Engineer: A proline on the target, bacterial large ribosomal subunit protein uL24, meets three aromatic side chains of the starting nanobody.

The target sequence is: MKIKTGDNVKVLTGKDHGKTGKVTQTLFHEQKQRWFVVVEGLNAMKRHMKPRQRGEKGQVLELSRPVDASNVMVIDPSSKKPTRVGYKKEGSTKKRIAKVSGEYLD

The starting nanobody is: EVQLVESGGGLVQPGGSLTLSCAASGSIFYIPVAAWYRQAPGKKRELVAGITSTGKTIYADSVKGRFTISRDNAKNSVYLQMNSLRAEDTAVYYCAVVTYFDGFEVHWGQGTLVTVSS

This is the structural model for those sequences.
């Protein structure tokens, strides 16, 4: 998967279209066979966390739902533009580059 | 179906230490947050410590500096290291885990008893 934790991304679809945020986690969904990302502050949903026992106070959490990685695009930190991710071989490994600028993302 | 297995409770002397563990199993895709709660006899259940999937933590004032929450995302496990235990720490401790598979669900463990007594 091209996107890594720590990347800034732009949301391409849905109610958060055009918004940006930092990727906090990458997740693989085994049943869907697709990659998802969690983007800080986006795709949030409030959830009541109620204790099992009667009479106890619950807690309300604001939780970000994972978003399909295909629905976000990396923001090149050098040009600050959305970019496709390319690769440049360095020895036995590949390093990510921003196609929009040619600069390294790693 | 998600299942939680708690362990590590028991009887300990004041000043002692215990490590509580909570392992989640089943259809788990993402655990955004996990926590430990406790309930002493005749009292309401209270938050002890919480931890996010990125490792950010919160603590009740009464345990700050003595307890450490941690998690192992690869094992879907949550831990509570309890040091410098006091009689007032005596309670049933509950693991709480929020999971996400196709939506958010909250799961609670059955509880593990910690008794701090001479």
């Amino acid at each position: 998967m091209k996107i890594k934790t720590g990347d800034n991304v732009k949301v391409l679809t849905g109610k958060d279209h055009g918004k940006t945020g930092k990727v906090t986690q990458t997740l693989f969904h085994e049943q869907k066979q697709r990659w998802f990302v969690v983007v800080e502050g986006l795709n949030a949903m409030k959830r009541h966390m109620k204790p099992r026992q009667r009479g106890e106070k619950g807690q309300v959490l604001e939780l970000s739902r994972p978003v399909d990685a295909s629905n976000v695009m990396v923001i090149d930190p050098s040009s600050k533009k959305p970019t496709r991710v390319g690769y440049k071989k360095e020895g036995s490994t590949k390093k990510r580059i921003a196609k929009v600028s040619g600069e390294y993302l790693d | 179906e998600v299942q939680l297995v708690e362990s590590g409770g028991g009887l300990v002397q004041p000043g002692g230490s215990l490590t509580l563990s909570c392992a989640a199993s089943g259809s788990i895709f993402y655990i955004p947050v996990a926590a430990w709660y406790r309930q002493a006899p005749g009292k309401k259940r209270e938050l002890v410590a919480g931890i996010t999937s990125t490792g950010k933590t919160i603590y009740a004032d009464s345990v700050k500096g003595r307890f450490t929450i941690s998690r192992d995302n690869a094992k879907n496990s949550v831990y509570l290291q309890m040091n410098s235990l006091r009689a007032e720490d005596t309670a049933v401790y509950y693991c709480a885990v929020v999971t996400y598979f196709d939506g958010f669900e909250v799961h609670w463990g059955q509880g593990t008893l910690v008794t701090v007594s001479s």

Analyst: That is target P66, and the aromatics are binder F29 and Y30 in CDR1 and Y100 in CDR3. Numbering is sequential along each chain and follows no antibody scheme. All structures and outcomes here are computed predictions, unverified by measurement.

Engineer: Do F29R and D102P together make the association less stable?

Analyst: Yes, it is predicted to be less stable, so the start remains the running best. Binder F29 lies against target L27, F28, H29, F36 and P66, while D102 in CDR3 only grazes target H29 and K32. The variant has no reliable pose. A charge may suit that largely hydrophobic patch poorly, but proline could also distort CDR3.

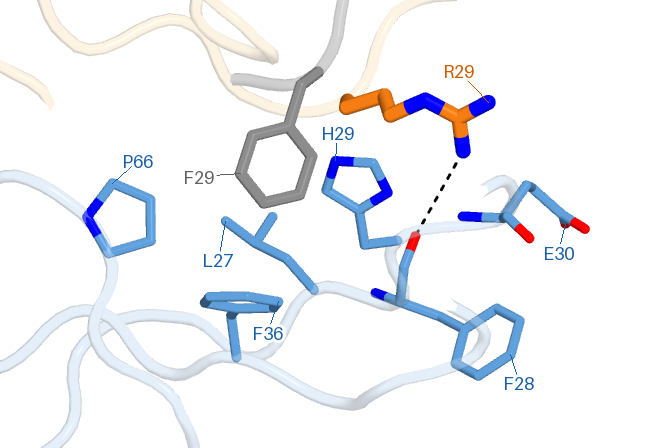
F29R beside target L27, F28, H29, F36 and P66, with the old side chain gray, the new one orange and target residues blue. These views use one predicted model apiece and draw its polar contacts as dashes; the text goes by what most predictions agree on, which may be fewer bonds.

Engineer: Is the variant with Y100W and F101Y predicted to be the better binder?

Analyst: No, it is predicted comparable and is not kept. In CDR3, position 100 still rests on target R65 and P66, and position 101 on target H29 and Q31. The new tyrosine adds a hydrogen bond to Q31, without evident benefit to the pair.

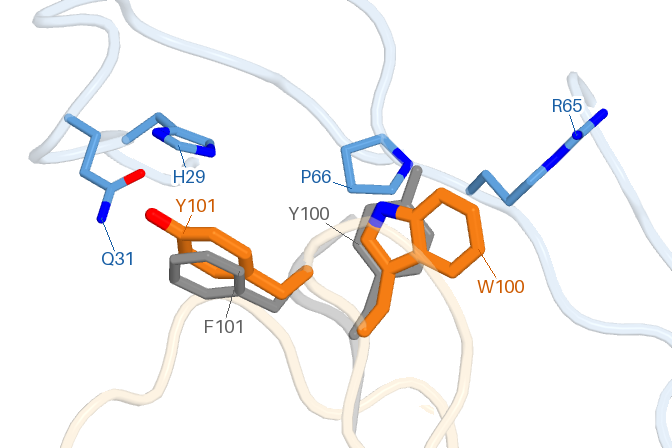
Y100W and F101Y with target H29, Q31, R65 and P66.

Engineer: How does Y100W alone alter recognition of the target?

Analyst: Predicted recognition is essentially unchanged, so Y100 stays. Either ring covers target R65 and P66, which suggests that tyrosine already supplies the surface this spot can use.

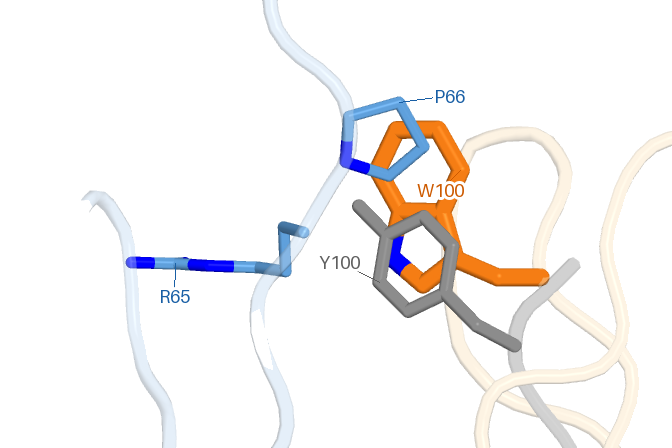
Y100W with target R65 and P66.

Engineer: Any binding benefit from V106L?

Analyst: No predicted benefit and no harm, so it is set aside. Both valine and leucine at this CDR3 position touch target M49, and the extra carbon finds no new partner.

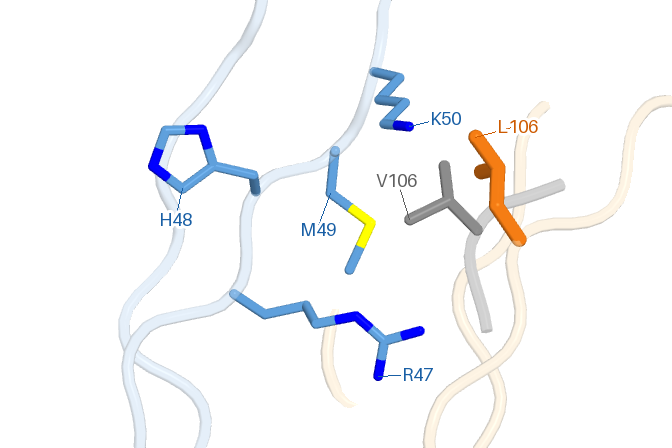
V106L with target R47, H48, M49 and K50.

Engineer: Do D102I and E105Y compromise binding relative to the running best?

Analyst: No, predicted binding about matches it, and neither is kept. These CDR3 acids are peripheral: D102 skims target H29 and K32, and E105 skims target R47. Afterwards isoleucine just brushes target Q31 and tyrosine has no stable contact, so the added hydrophobic surface probably goes unused.

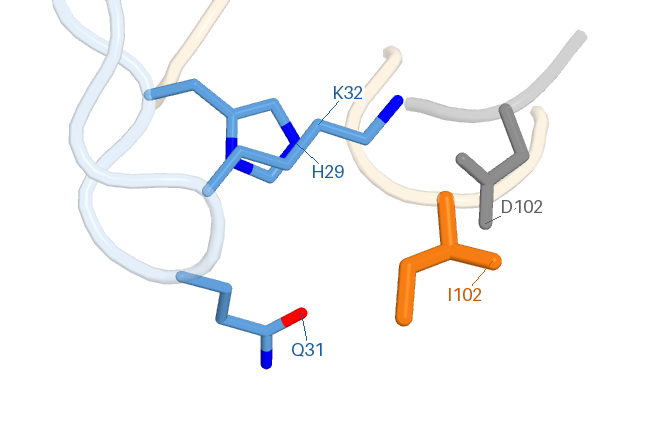
D102I with target H29, Q31 and K32.

Engineer: How does the variant with F101N and F104L compare with the running best in affinity?

Analyst: It is predicted to outperform it and becomes the running best. Both CDR3 side chains give up contacts. F101 lies on target H29 and Q31, whereas N101 only grazes H29. F104 touches target M45, R47, L63 and R65, with a backbone hydrogen bond to R47, whereas L104 keeps just M45.

Elsewhere, binder Y30 and Y37 gain hydrogen bonds to the backbone of target S64 and M49 respectively, and binder V33 takes over from V106 against M49. Smaller side chains may let the nanobody settle differently, though neither mutation can be credited alone.

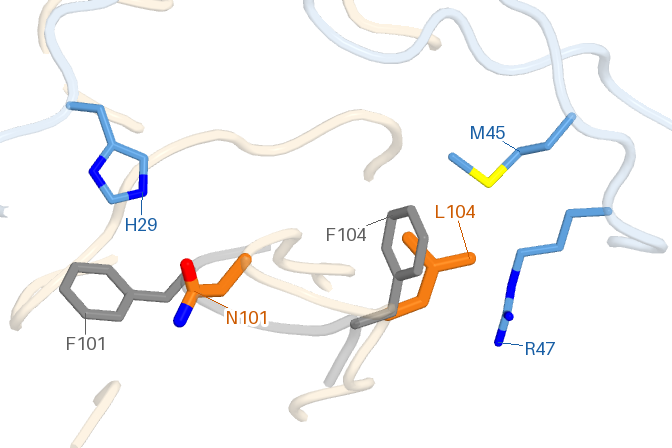
F101N and F104L with target H29, M45 and R47, the old binder laid onto the new pose.

Engineer: Does A34M make the association less stable?

Analyst: No, the modelled association becomes more stable, and M34 is carried forward. Neither side chain at this CDR1 position has a steady hold on the target. However, binder V33 gains contact with target L61, and binder K56 forms a salt bridge with target E62. The effect may be indirect, through packing within the nanobody.

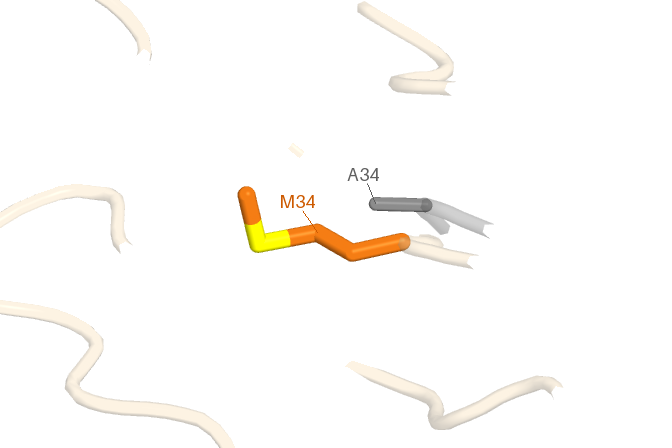
A34M, with no target residue close enough to be drawn.

Engineer: Is the variant with F29M and K56S predicted to be the better binder?

Analyst: No, it is predicted far worse and is dropped. Methionine keeps target H29, F36 and P66 but loses L27 and F28. In CDR2, serine gives up the salt bridge to target E62 and scarcely reaches target L61. Either loss could matter.

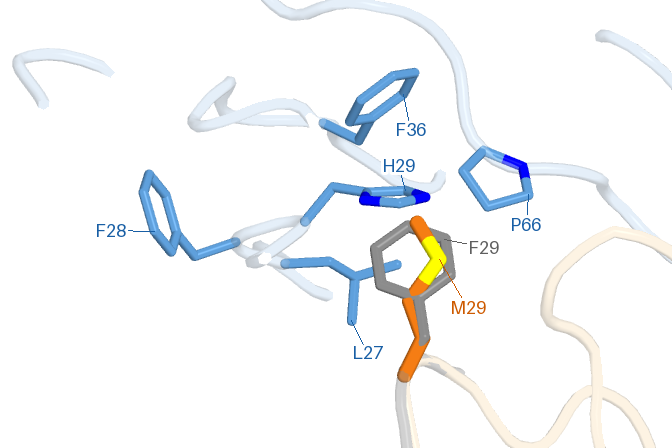
F29M with target L27, F28, H29, F36 and P66.

Engineer: How do S53T and I58H alter recognition?

Analyst: Predicted recognition worsens greatly, so neither CDR2 mutation is kept. T53 makes a hydrogen bond to target Q25, which serine only brushes. But I58 lies against target M49, Q59 and L61, while histidine holds none of them, and the pose shifts. Lost hydrophobic packing is a plausible cause, although the two mutations are not separated.

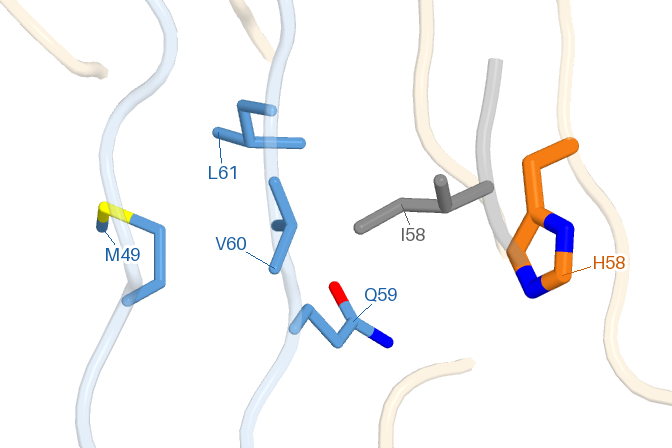
I58H with target M49, Q59, V60 and L61.

Engineer: Any binding benefit from D102S?

Analyst: Neither benefit nor harm is predicted, and D102 stays. The aspartate only skims target K32 in this pose, and serine has no lasting contact, so there appears to be little to lose.

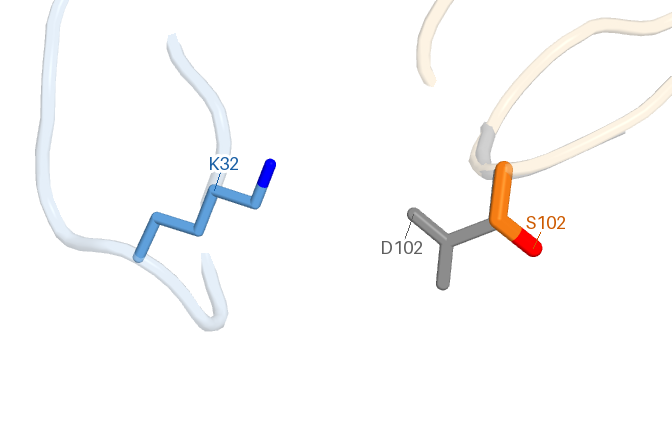
D102S with target K32.

Engineer: Does F29G compromise binding relative to the running best?

Analyst: Yes, it severely compromises predicted binding, so F29 stays. Glycine loses all the ring's contacts with target L27, F28, H29, F36 and P66. This single mutation isolates the position: it likely leaves the hydrophobic patch uncovered and may also loosen CDR1.

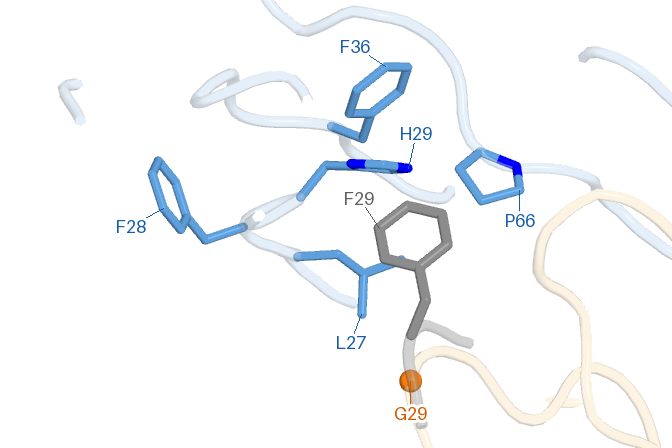
F29G with target L27, F28, H29, F36 and P66.

Engineer: How does the variant with F29I and I51W compare in affinity?

Analyst: It is predicted to fall far short of the running best and is dropped. With no dependable pose, contacts cannot say why. Branched isoleucine may fit the target patch less well than a flat ring. Binder I51 in CDR2 has no steady target contact, but tryptophan there could disturb the nanobody's own packing.

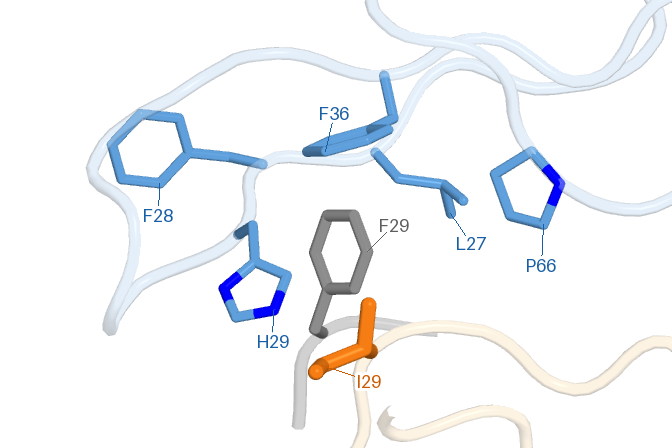
F29I with target L27, F28, H29, F36 and P66.

Engineer: Does Y30I make the association less stable?

Analyst: Yes, it is predicted to be far less stable, so Y30 stays. The tyrosine sits against target L27, V38, S64 and P66 and hydrogen bonds to the S64 backbone. The variant cannot be placed with confidence, plausibly because isoleucine lacks both the ring's reach and its hydroxyl.

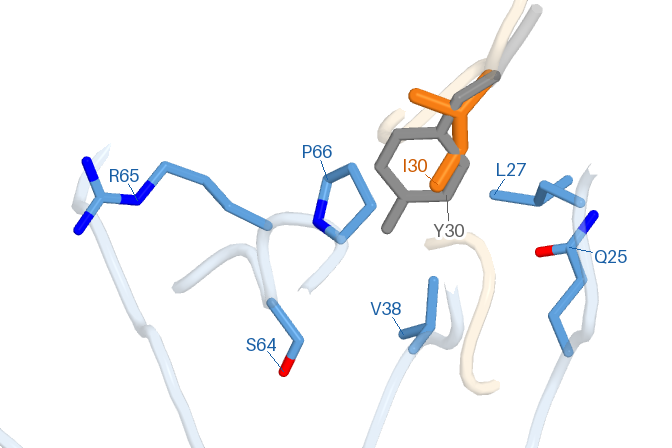
Y30I with target L27, V38, S64 and P66.

Engineer: Is the variant with Y30D and T52F predicted to be the better binder?

Analyst: No, it is predicted far worse and is discarded. No trustworthy pose emerges. Aspartate would put a short, charged group where tyrosine covers target L27, V38 and P66. In CDR2, phenylalanine might crowd target L61, which T52 already touches. Each mutation's share is unknown.

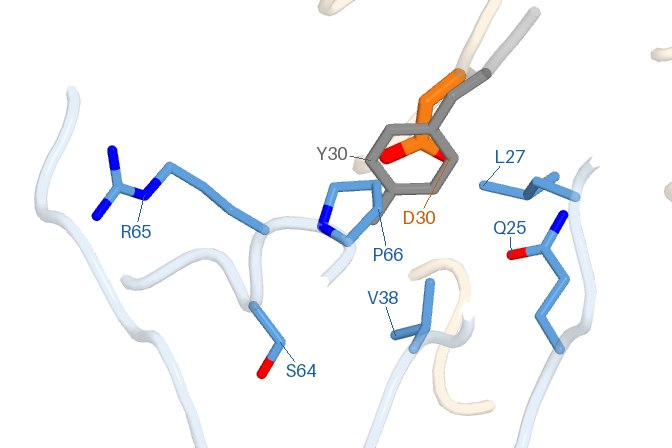
Y30D with target L27, V38, S64 and P66.

Engineer: How do V33L and V106T alter recognition?

Analyst: Predicted recognition improves, and both join the running best. L33 in CDR1 meets the same target residues as valine: M49, L61 and L63. Position 106 only grazes target R47 before and after. Leucine may fill that hydrophobic patch more snugly, but the unchanged contacts do not establish which mutation helps.

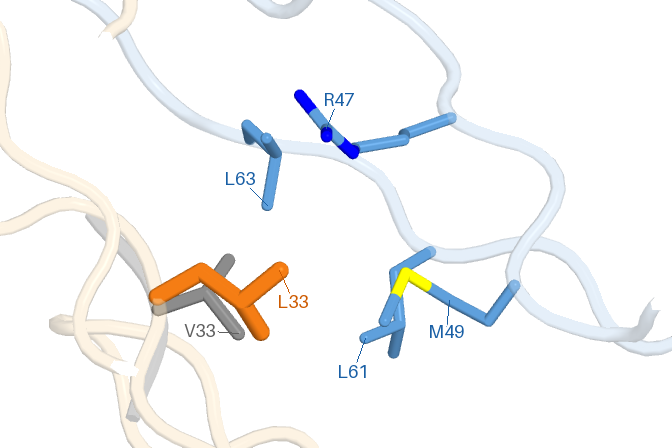
V33L with target R47, M49, L61 and L63.

Engineer: Any binding benefit from T52V?

Analyst: No gain or loss is predicted, so T52 stays. Threonine and valine have similar shapes and both rest on target L61 and L63, suggesting that the hydroxyl matters little.

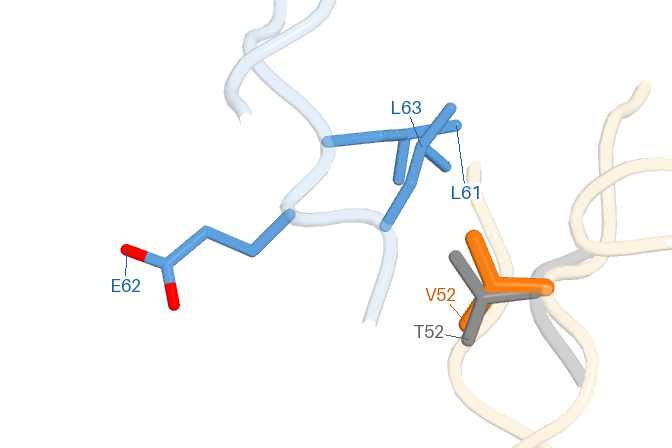
T52V with target L61, E62 and L63.

Engineer: Which design is the overall best?

Analyst: The one carrying V33L, A34M, F101N, F104L and V106T. It is predicted to bind far better than the start, with moderate confidence in its interface.

Its sequence is: EVQLVESGGGLVQPGGSLTLSCAASGSIFYIPLMAWYRQAPGKKRELVAGITSTGKTIYADSVKGRFTISRDNAKNSVYLQMNSLRAEDTAVYYCAVVTYNDGLETHWGQGTLVTVSS

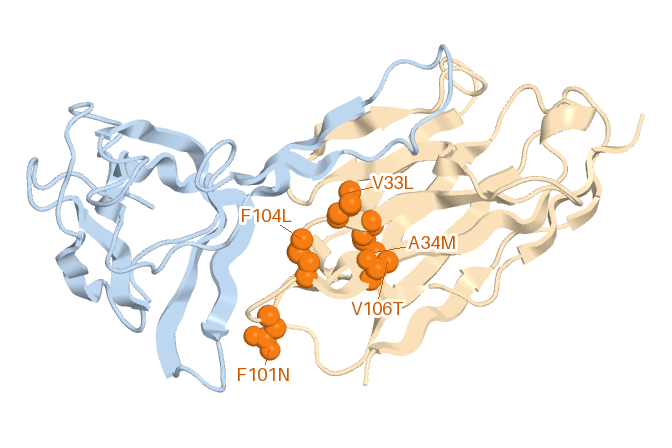
The final complex, with the target pale blue, the binder pale orange and side chains that differ from the start as orange spheres.

Engineer: What does this target want from a binder?

Analyst: The predictions favor two CDR1 aromatics around target P66: phenylalanine at 29 to cover target L27, F28, H29 and F36, and tyrosine at 30 to reach target V38 and the S64 backbone. The target's other hydrophobic patch, M49, L61 and L63, appears to suit aliphatic side chains, with binder L33 and I58 alongside threonine or valine at 52.

In CDR3, tyrosine and tryptophan serve about equally at 100, and N101 with L104 is favored over two phenylalanines. Methionine is favored over alanine at 34, despite lacking steady target contact. Binder D102 forms a salt bridge with target K32 in the final model, though serine is tolerated there in an earlier variant.

The predictions argue against replacing binder F29 or Y30. They also urge caution about losing the packing of I58 or the charge of K56, though that evidence comes only from paired mutations. Extra bulk at 100 or 106 offers no predicted gain.